Biochemist: The target is a PepSY-like domain-containing protein from Brachyspira: LEVSYSQIYPSVQIWKVERDDGKFEVKLSNGAKIDFLYNGDWHSIDGEYNAVPFSALPANIASTIRNTYPQAAVIDVEKEWGNYKVKLNNFMELFISANGQLRGQKFDD

The starting binder is an antibody Fv: VH: EVQLVESGGGLVQPGGSLRLSCAASGFTYGSDLTHWVRQAPGKGLEWVAAISPDVGKTYYADSVKGRFTISADTSKNTAYLQMNSLRAEDTAVYYCSRANLVIGRYVWGQGTLVTVSS VL: DIQMTQSPSSLSASVGDRVTITCRASQDIRYRLAWYQQKPGKAPKLLIYSADTLQSGVPSRFSGSRSGTDFTLTISSLQPEDFATYYCQQPKSARFTFGQGTKVEIK

Co-folded model of the target and the binder:
Amino acid sequence: LEVSYSQIYPSVQIWKVERDDGKFEVKLSNGAKIDFLYNGDWHSIDGEYNAVPFSALPANIASTIRNTYPQAAVIDVEKEWGNYKVKLNNFMELFISANGQLRGQKFDD
Amino acid sequence: EVQLVESGGGLVQPGGSLRLSCAASGFTYGSDLTHWVRQAPGKGLEWVAAISPDVGKTYYADSVKGRFTISADTSKNTAYLQMNSLRAEDTAVYYCSRANLVIGRYVWGQGTLVTVSS
Amino acid sequence: DIQMTQSPSSLSASVGDRVTITCRASQDIRYRLAWYQQKPGKAPKLLIYSADTLQSGVPSRFSGSRSGTDFTLTISSLQPEDFATYYCQQPKSARFTFGQGTKVEIK
């Protein structure tokens, strides 16, 4: 669990851990928040003002994002029902399947 | 190093026009949204407009729709607010704001005063 | 639009008091809420971002918390320099919205 967050944001400390609706919610010193399932897999990464590094995502997911918006950064990502919901700093949301296929996109108003 | 600088404010008569500029320096991602927020004398903060230049999307508060136009010139790292058909209630300090993903927060300029008066 | 309902609109307090200001969002905004302090004639100053993360240089007497769509700013022991107007703001949407503000005055 704690090793997993340092692979995402290597220079931060845990400030708080809470249980929330069947998940562990980990709050980091840079303001980012990561929800982990009890099995240790992350469910969501909310970077807010901190870009989610592409290395935190599977290579095929990262490639789809880079191919779609080469100059954008990821600011939020969730895993749901085999899909990745990715929000970019340009306020687009991308819906990407586990195999890296872009299923849709919308502007997050 | 990281800053937003507003310019273009001034005194204008009702029905007149002004164009505000928001010049950015020290921003890594040209895709970040730029926002305009205003504050009338003695009043609270009111969001006015935003632009996502990467996707060309613009947003306006109802109070300014049809009169104000937000735009961006990404080659100059500058956003603009064209204000037409100005009214007395548009009198305010206008701030621009934009996320900076390197320093981890929204950056605000110091504001530019617009006075709409006969 | 995401509406931010801030309360109270004003309060009177003495130095040393614990002060609590609340904001409610009209829909889920996760942790995407900021608190600003503004003194007369000055630009707003960021105190707290991400609902509960203290901005660098802000005294530790300031804290923020979230419960669902309810957000709280707390000043644990009010100081003379804390008499100001406070705003919550959500940056989750491209259409920023602000609470109407809370003016904290000397009792």

Where do they meet?

Structural biologist: Binder residues carry HC or LC, for heavy or light chain, numbered sequentially along each; unprefixed residues are the target's. HC covers N89, N90 and the hydrophobic Y49, F91, M92 and F107. LC faces a charged surface including K27, K33, D46 and E48. All structures and effects on binding here are computed, not measured.

Biochemist: Tighter or looser binding after HC D54L/LC Y31K?

Structural biologist: Looser, by prediction, so the starting design remains our template. HC L54 rests against Q71 but cannot keep aspartate's hydrogen bond to N90. LC K31 gains salt bridges to D20 and E25, while losing tyrosine's packing against K33. LC R30 also lets go of D46.

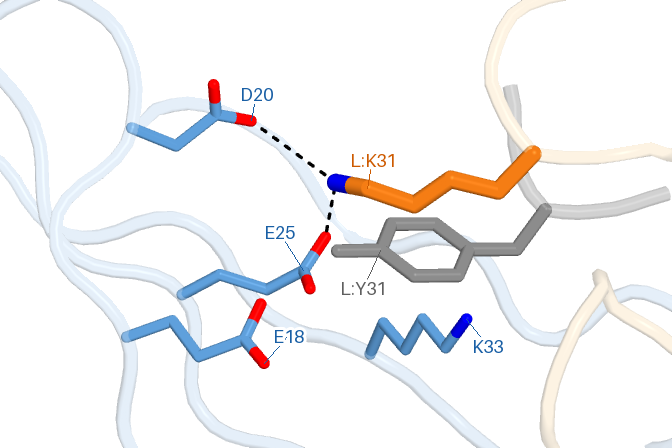
LC Y31K near E18, D20, E25 and K33, with the old side chain gray, the new orange and target residues blue. Throughout, dashed lines are the polar contacts of just the one model drawn; the text counts only contacts that most of the models share.

Biochemist: Does HC S31G/HC L101I/LC Q55A make a worse binder than the template?

Structural biologist: No, predicted binding is about the same, and the template stays. HC G31 loses serine's hydrogen bonds to Q71 and N89, and HC I101 trades Y49, I75 and N89 for A73. LC position 55 has no steady contact either way. New packing by HC Y29 and HC A99 may compensate.

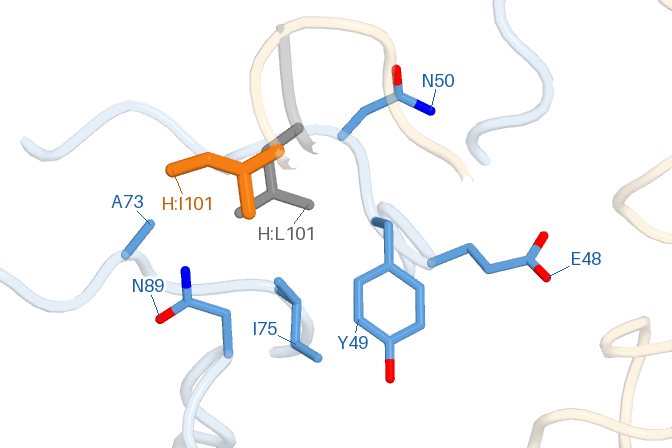
HC L101I with target E48, Y49, N50, A73, I75 and N89.

Biochemist: Would HC D32Y/HC S52Y be worth keeping?

Structural biologist: No, modelled binding declines sharply. The original residues hydrogen-bond to N89 and the N90 backbone. HC Y32 finds no steady partner, HC Y52 merely leans on N90, and HC D54 loses N90 too. The rings are probably too bulky for this polar patch.

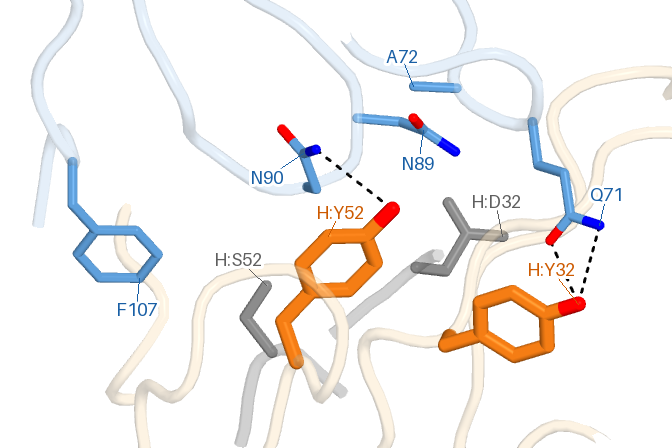
HC D32Y/HC S52Y with target Q71, A72, N89, N90 and F107.

Biochemist: Is binding tighter or looser with HC D54Q/LC Y31L?

Structural biologist: Tighter, as computed, and this becomes the template. The longer, neutral HC Q54 keeps the N90 hydrogen bond and reaches Y69. LC L31 gives up E25 and lies against K27 and K33, whose aliphatic stems plausibly suit leucine. LC S50 and LC D52 gain polar contacts too. Neither replacement can be credited alone.

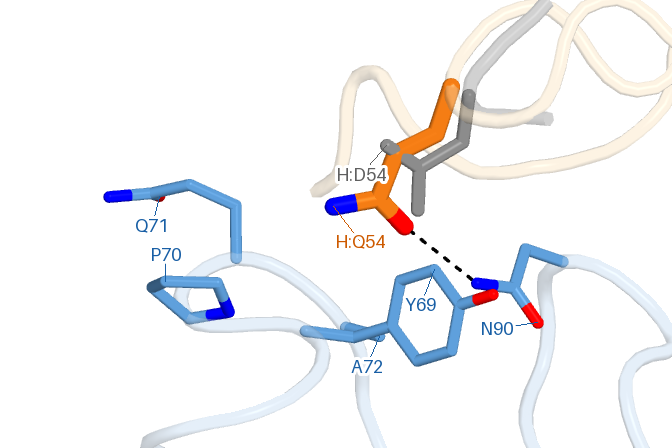
HC D54Q with target Y69, P70, Q71, A72 and N90.

Biochemist: Is the binder worse after HC A99V/HC G104S?

Structural biologist: Yes, it is predicted to be far worse, so both are dropped. In the template, HC A99 has no steady contact and HC G104 just grazes Y49 and N50. The variant cannot be placed reliably, so contacts offer no explanation; added bulk might distort the loop.

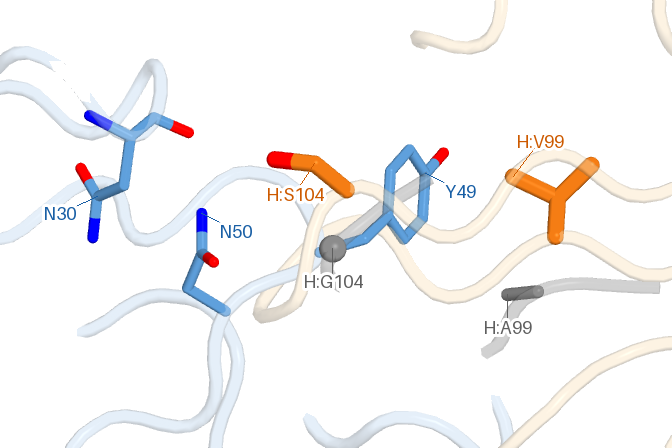
HC A99V/HC G104S laid onto the template's pose, with target N30, Y49 and N50.

Biochemist: Would HC Y29K/LC R32H/LC Y49T be worth adopting?

Structural biologist: Yes, predicted binding improves, making this the template. LC R32 forms salt bridges with D46 and D76 but sits near the positive K87. LC H32 hydrogen-bonds to D46 and still contacts E48, perhaps with less repulsion. HC K29 surrenders packing against A73, and LC T49 loses only glancing contacts. This step doesn't separate their contributions.

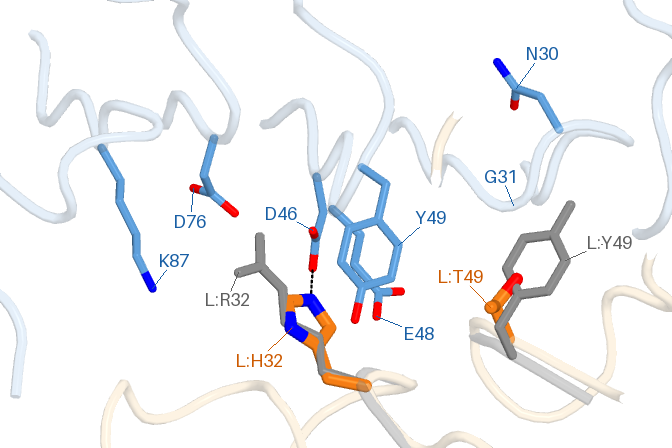
LC R32H/LC Y49T with target N30, G31, D46, E48, Y49, D76 and K87.

Biochemist: Tighter or looser after HC G104L/LC D52S?

Structural biologist: Much looser in the prediction, with no trustworthy pose, so the template stands. Serine cannot reproduce the salt bridge from LC D52 to K27, and leucine may crowd the loop where HC G104 skims Y49.

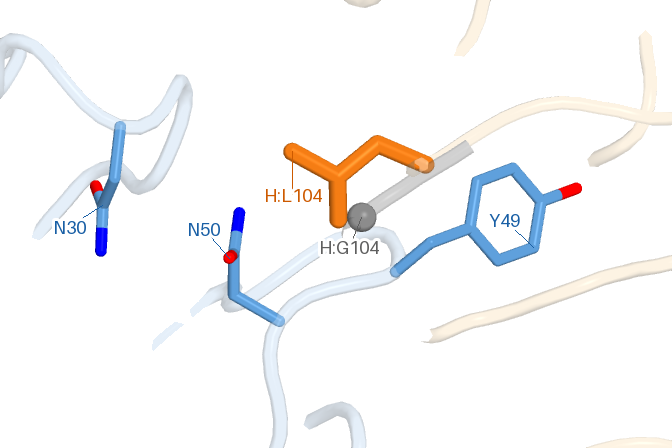
HC G104L with target N30, Y49 and N50.

Biochemist: Does LC H32K/LC D52V leave us with a worse binder?

Structural biologist: Yes, far worse as modelled, and neither is kept. LC K32 forms a salt bridge with D46 but lacks histidine's packing. LC V52 loses the W15 hydrogen bond and K27 salt bridge, and LC L31 and LC S50 also release K27. One new charge pair apparently cannot cover those losses.

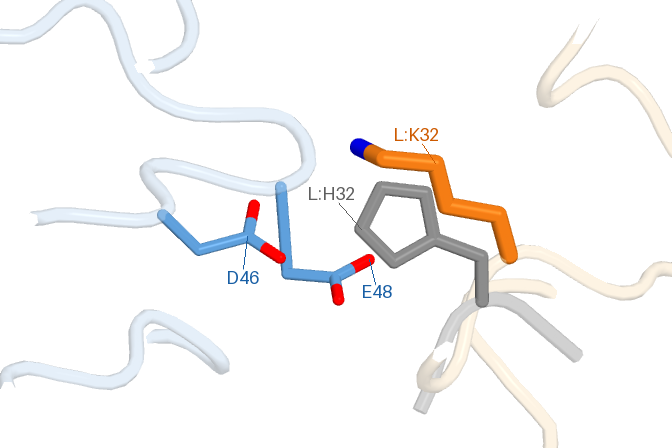
LC H32K with target D46 and E48.

Biochemist: Is HC Q54H/LC L31V worth carrying forward?

Structural biologist: No, computed binding falls steeply. HC H54 exchanges the N90 hydrogen bond for contact with Q71, as leucine does there. The shorter LC V31 loses K27 and only brushes K33 and D46. Either loss could matter.

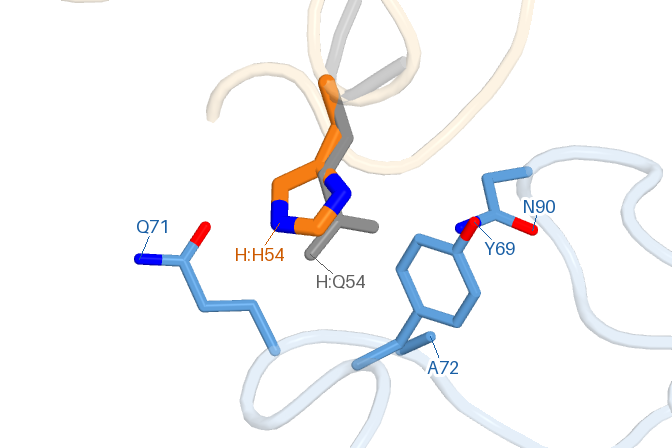
HC Q54H with target Y69, Q71, A72 and N90.

Biochemist: Does HC S31A/HC L33P/LC T49Y tighten or loosen binding?

Structural biologist: Neither, really, by prediction, so the template is unchanged. HC A31 drops the N89 hydrogen bond, HC P33 keeps F91 while shifting from N90 to N89, and LC Y49 picks up N30. Extra packing around F91 by HC A50 and HC S52 may balance the losses.

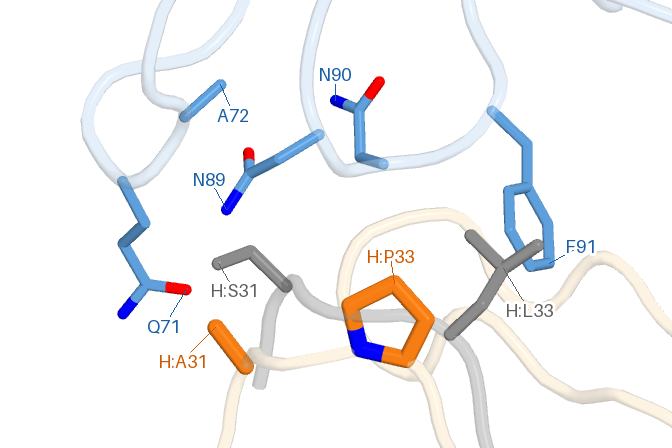
HC S31A/HC L33P with target Q71, A72, N89, N90 and F91.

Biochemist: Is HC K57M/HC L101N worse than the template?

Structural biologist: Yes, it is expected to bind much worse and is set aside. HC M57 loses lysine's contact with F107, and HC N101 scarcely reaches Y49 and N89, where leucine fits closely. A polar amide is probably a poor substitute for that hydrophobic surface, though both replacements may contribute.

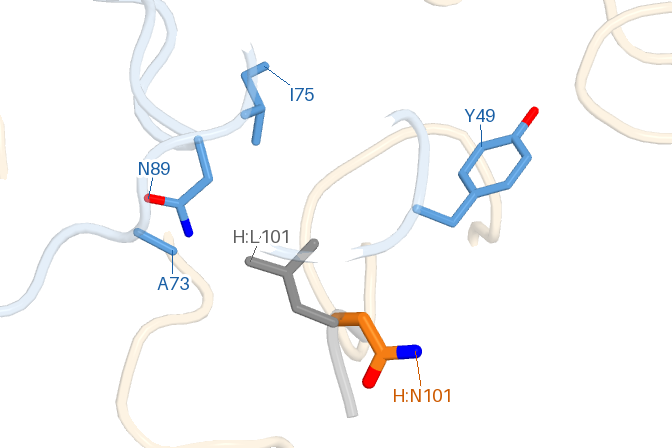
HC L101N with target Y49, A73, I75 and N89.

Biochemist: Would HC L33T/HC Y59K/LC R30Y be worth retaining?

Structural biologist: No, predicted binding drops greatly. HC T33 keeps F91 and swaps N90 packing for a hydrogen bond to the N89 backbone, while HC K59 firms up contact with F107. LC Y30 engages K33 but forfeits arginine's salt bridges to D46 and D76, and LC H32 loses E48. Weakening the hold on that acidic patch is a plausible cause.

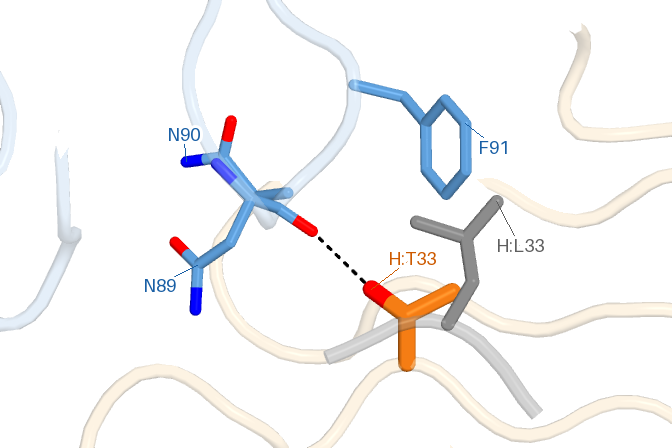
HC L33T with target N89, N90 and F91.

Biochemist: Tighter or looser with HC S31D/HC V55L/LC S50P?

Structural biologist: Looser, as computed, so we keep the template. HC L55 adds Y69 to valine's contacts, but HC D31 loses the N89 hydrogen bond. LC P50, lacking both hydroxyl and backbone NH, loses bonds to K27, G31 and E48. Since HC position 31 tolerates losing its bond in other steps, proline or the added charge seems the likelier cause.

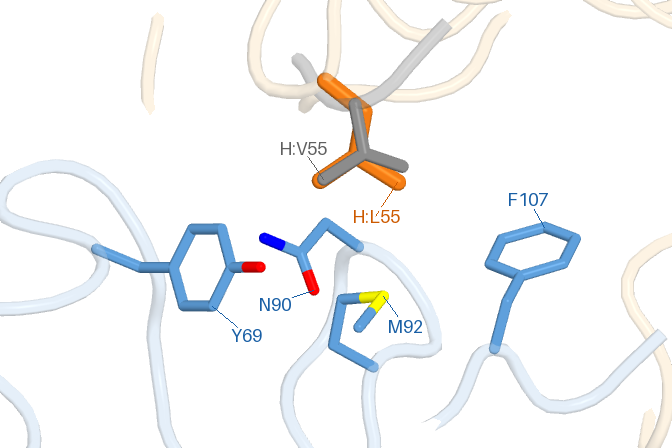
HC V55L with target Y69, N90, M92 and F107.

Biochemist: Is the binder worse for HC K57W/LC S50N/LC D52W?

Structural biologist: Yes, far worse by prediction, and none is adopted. No dependable pose emerges, so the new contacts are unknown. The larger side chains may disrupt the hold of LC S50 and LC D52 around K27, or of HC K57 on F107.

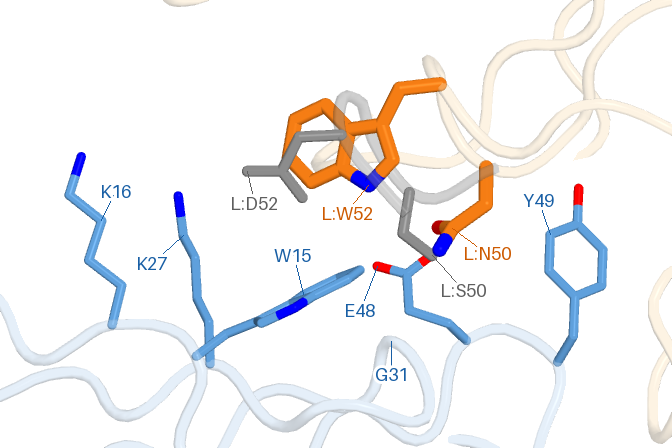
LC S50N/LC D52W with target W15, K16, K27, G31, E48 and Y49.

Biochemist: Would HC K57Q/HC Y59L be worth keeping?

Structural biologist: Not especially; modelled binding barely changes, and the template stays. HC Q57 lies against F107 as lysine does, suggesting the charge is dispensable. HC L59 meets F107 and D109 more closely than tyrosine, without evident benefit.

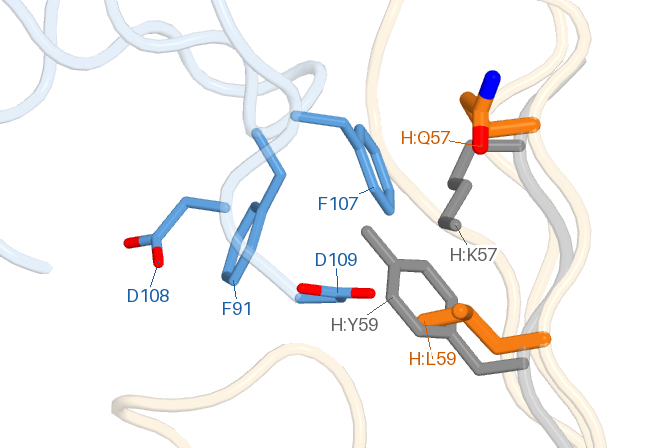
HC K57Q/HC Y59L with target F91, F107, D108 and D109.

Biochemist: Which design comes out best?

Structural biologist: The one carrying HC Y29K/HC D54Q/LC Y31L/LC R32H/LC Y49T, which has a confidently modelled interface and is predicted to bind better than the start: VH: EVQLVESGGGLVQPGGSLRLSCAASGFTKGSDLTHWVRQAPGKGLEWVAAISPQVGKTYYADSVKGRFTISADTSKNTAYLQMNSLRAEDTAVYYCSRANLVIGRYVWGQGTLVTVSS VL: DIQMTQSPSSLSASVGDRVTITCRASQDIRLHLAWYQQKPGKAPKLLITSADTLQSGVPSRFSGSRSGTDFTLTISSLQPEDFATYYCQQPKSARFTFGQGTKVEIK

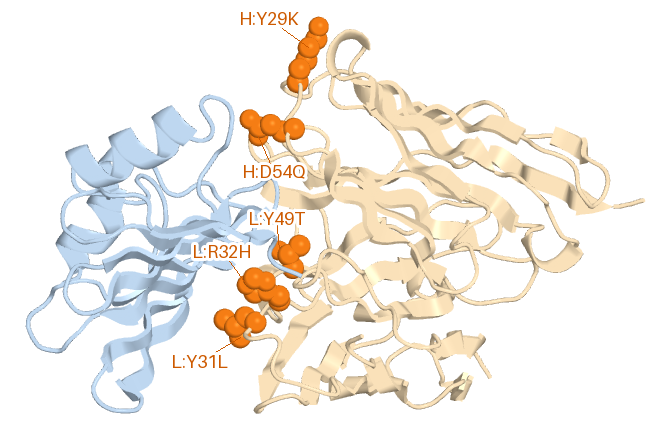
The final complex, with the target pale blue, the binder pale orange and side chains differing from the start as orange spheres.

Biochemist: So what does this target want from a binder?

Structural biologist: Replacements always come in groups, so individual preferences are inferences. The predictions favor hydrogen-bonding side chains facing N89 and N90, namely HC D32, HC S52 and HC Q54. Around them, they favor nonpolar packing: HC L33 on F91, HC V55 on M92 and F107, and HC L101 and HC Y106 on Y49.

On the charged surface, they favor positive LC R30 at D46 and D76, with LC H32 alongside, and leucine's reach at LC position 31 for K27 and K33. Small, polar LC S50 and acidic LC D52 complete the network around K27.

HC positions 31, 57 and 59 allow some variation. The predictions argue against bulky rings at HC positions 32 and 52, enlarging HC G104, making HC L101 polar, or sacrificing the bonds to N90, K27 and the acidic patch.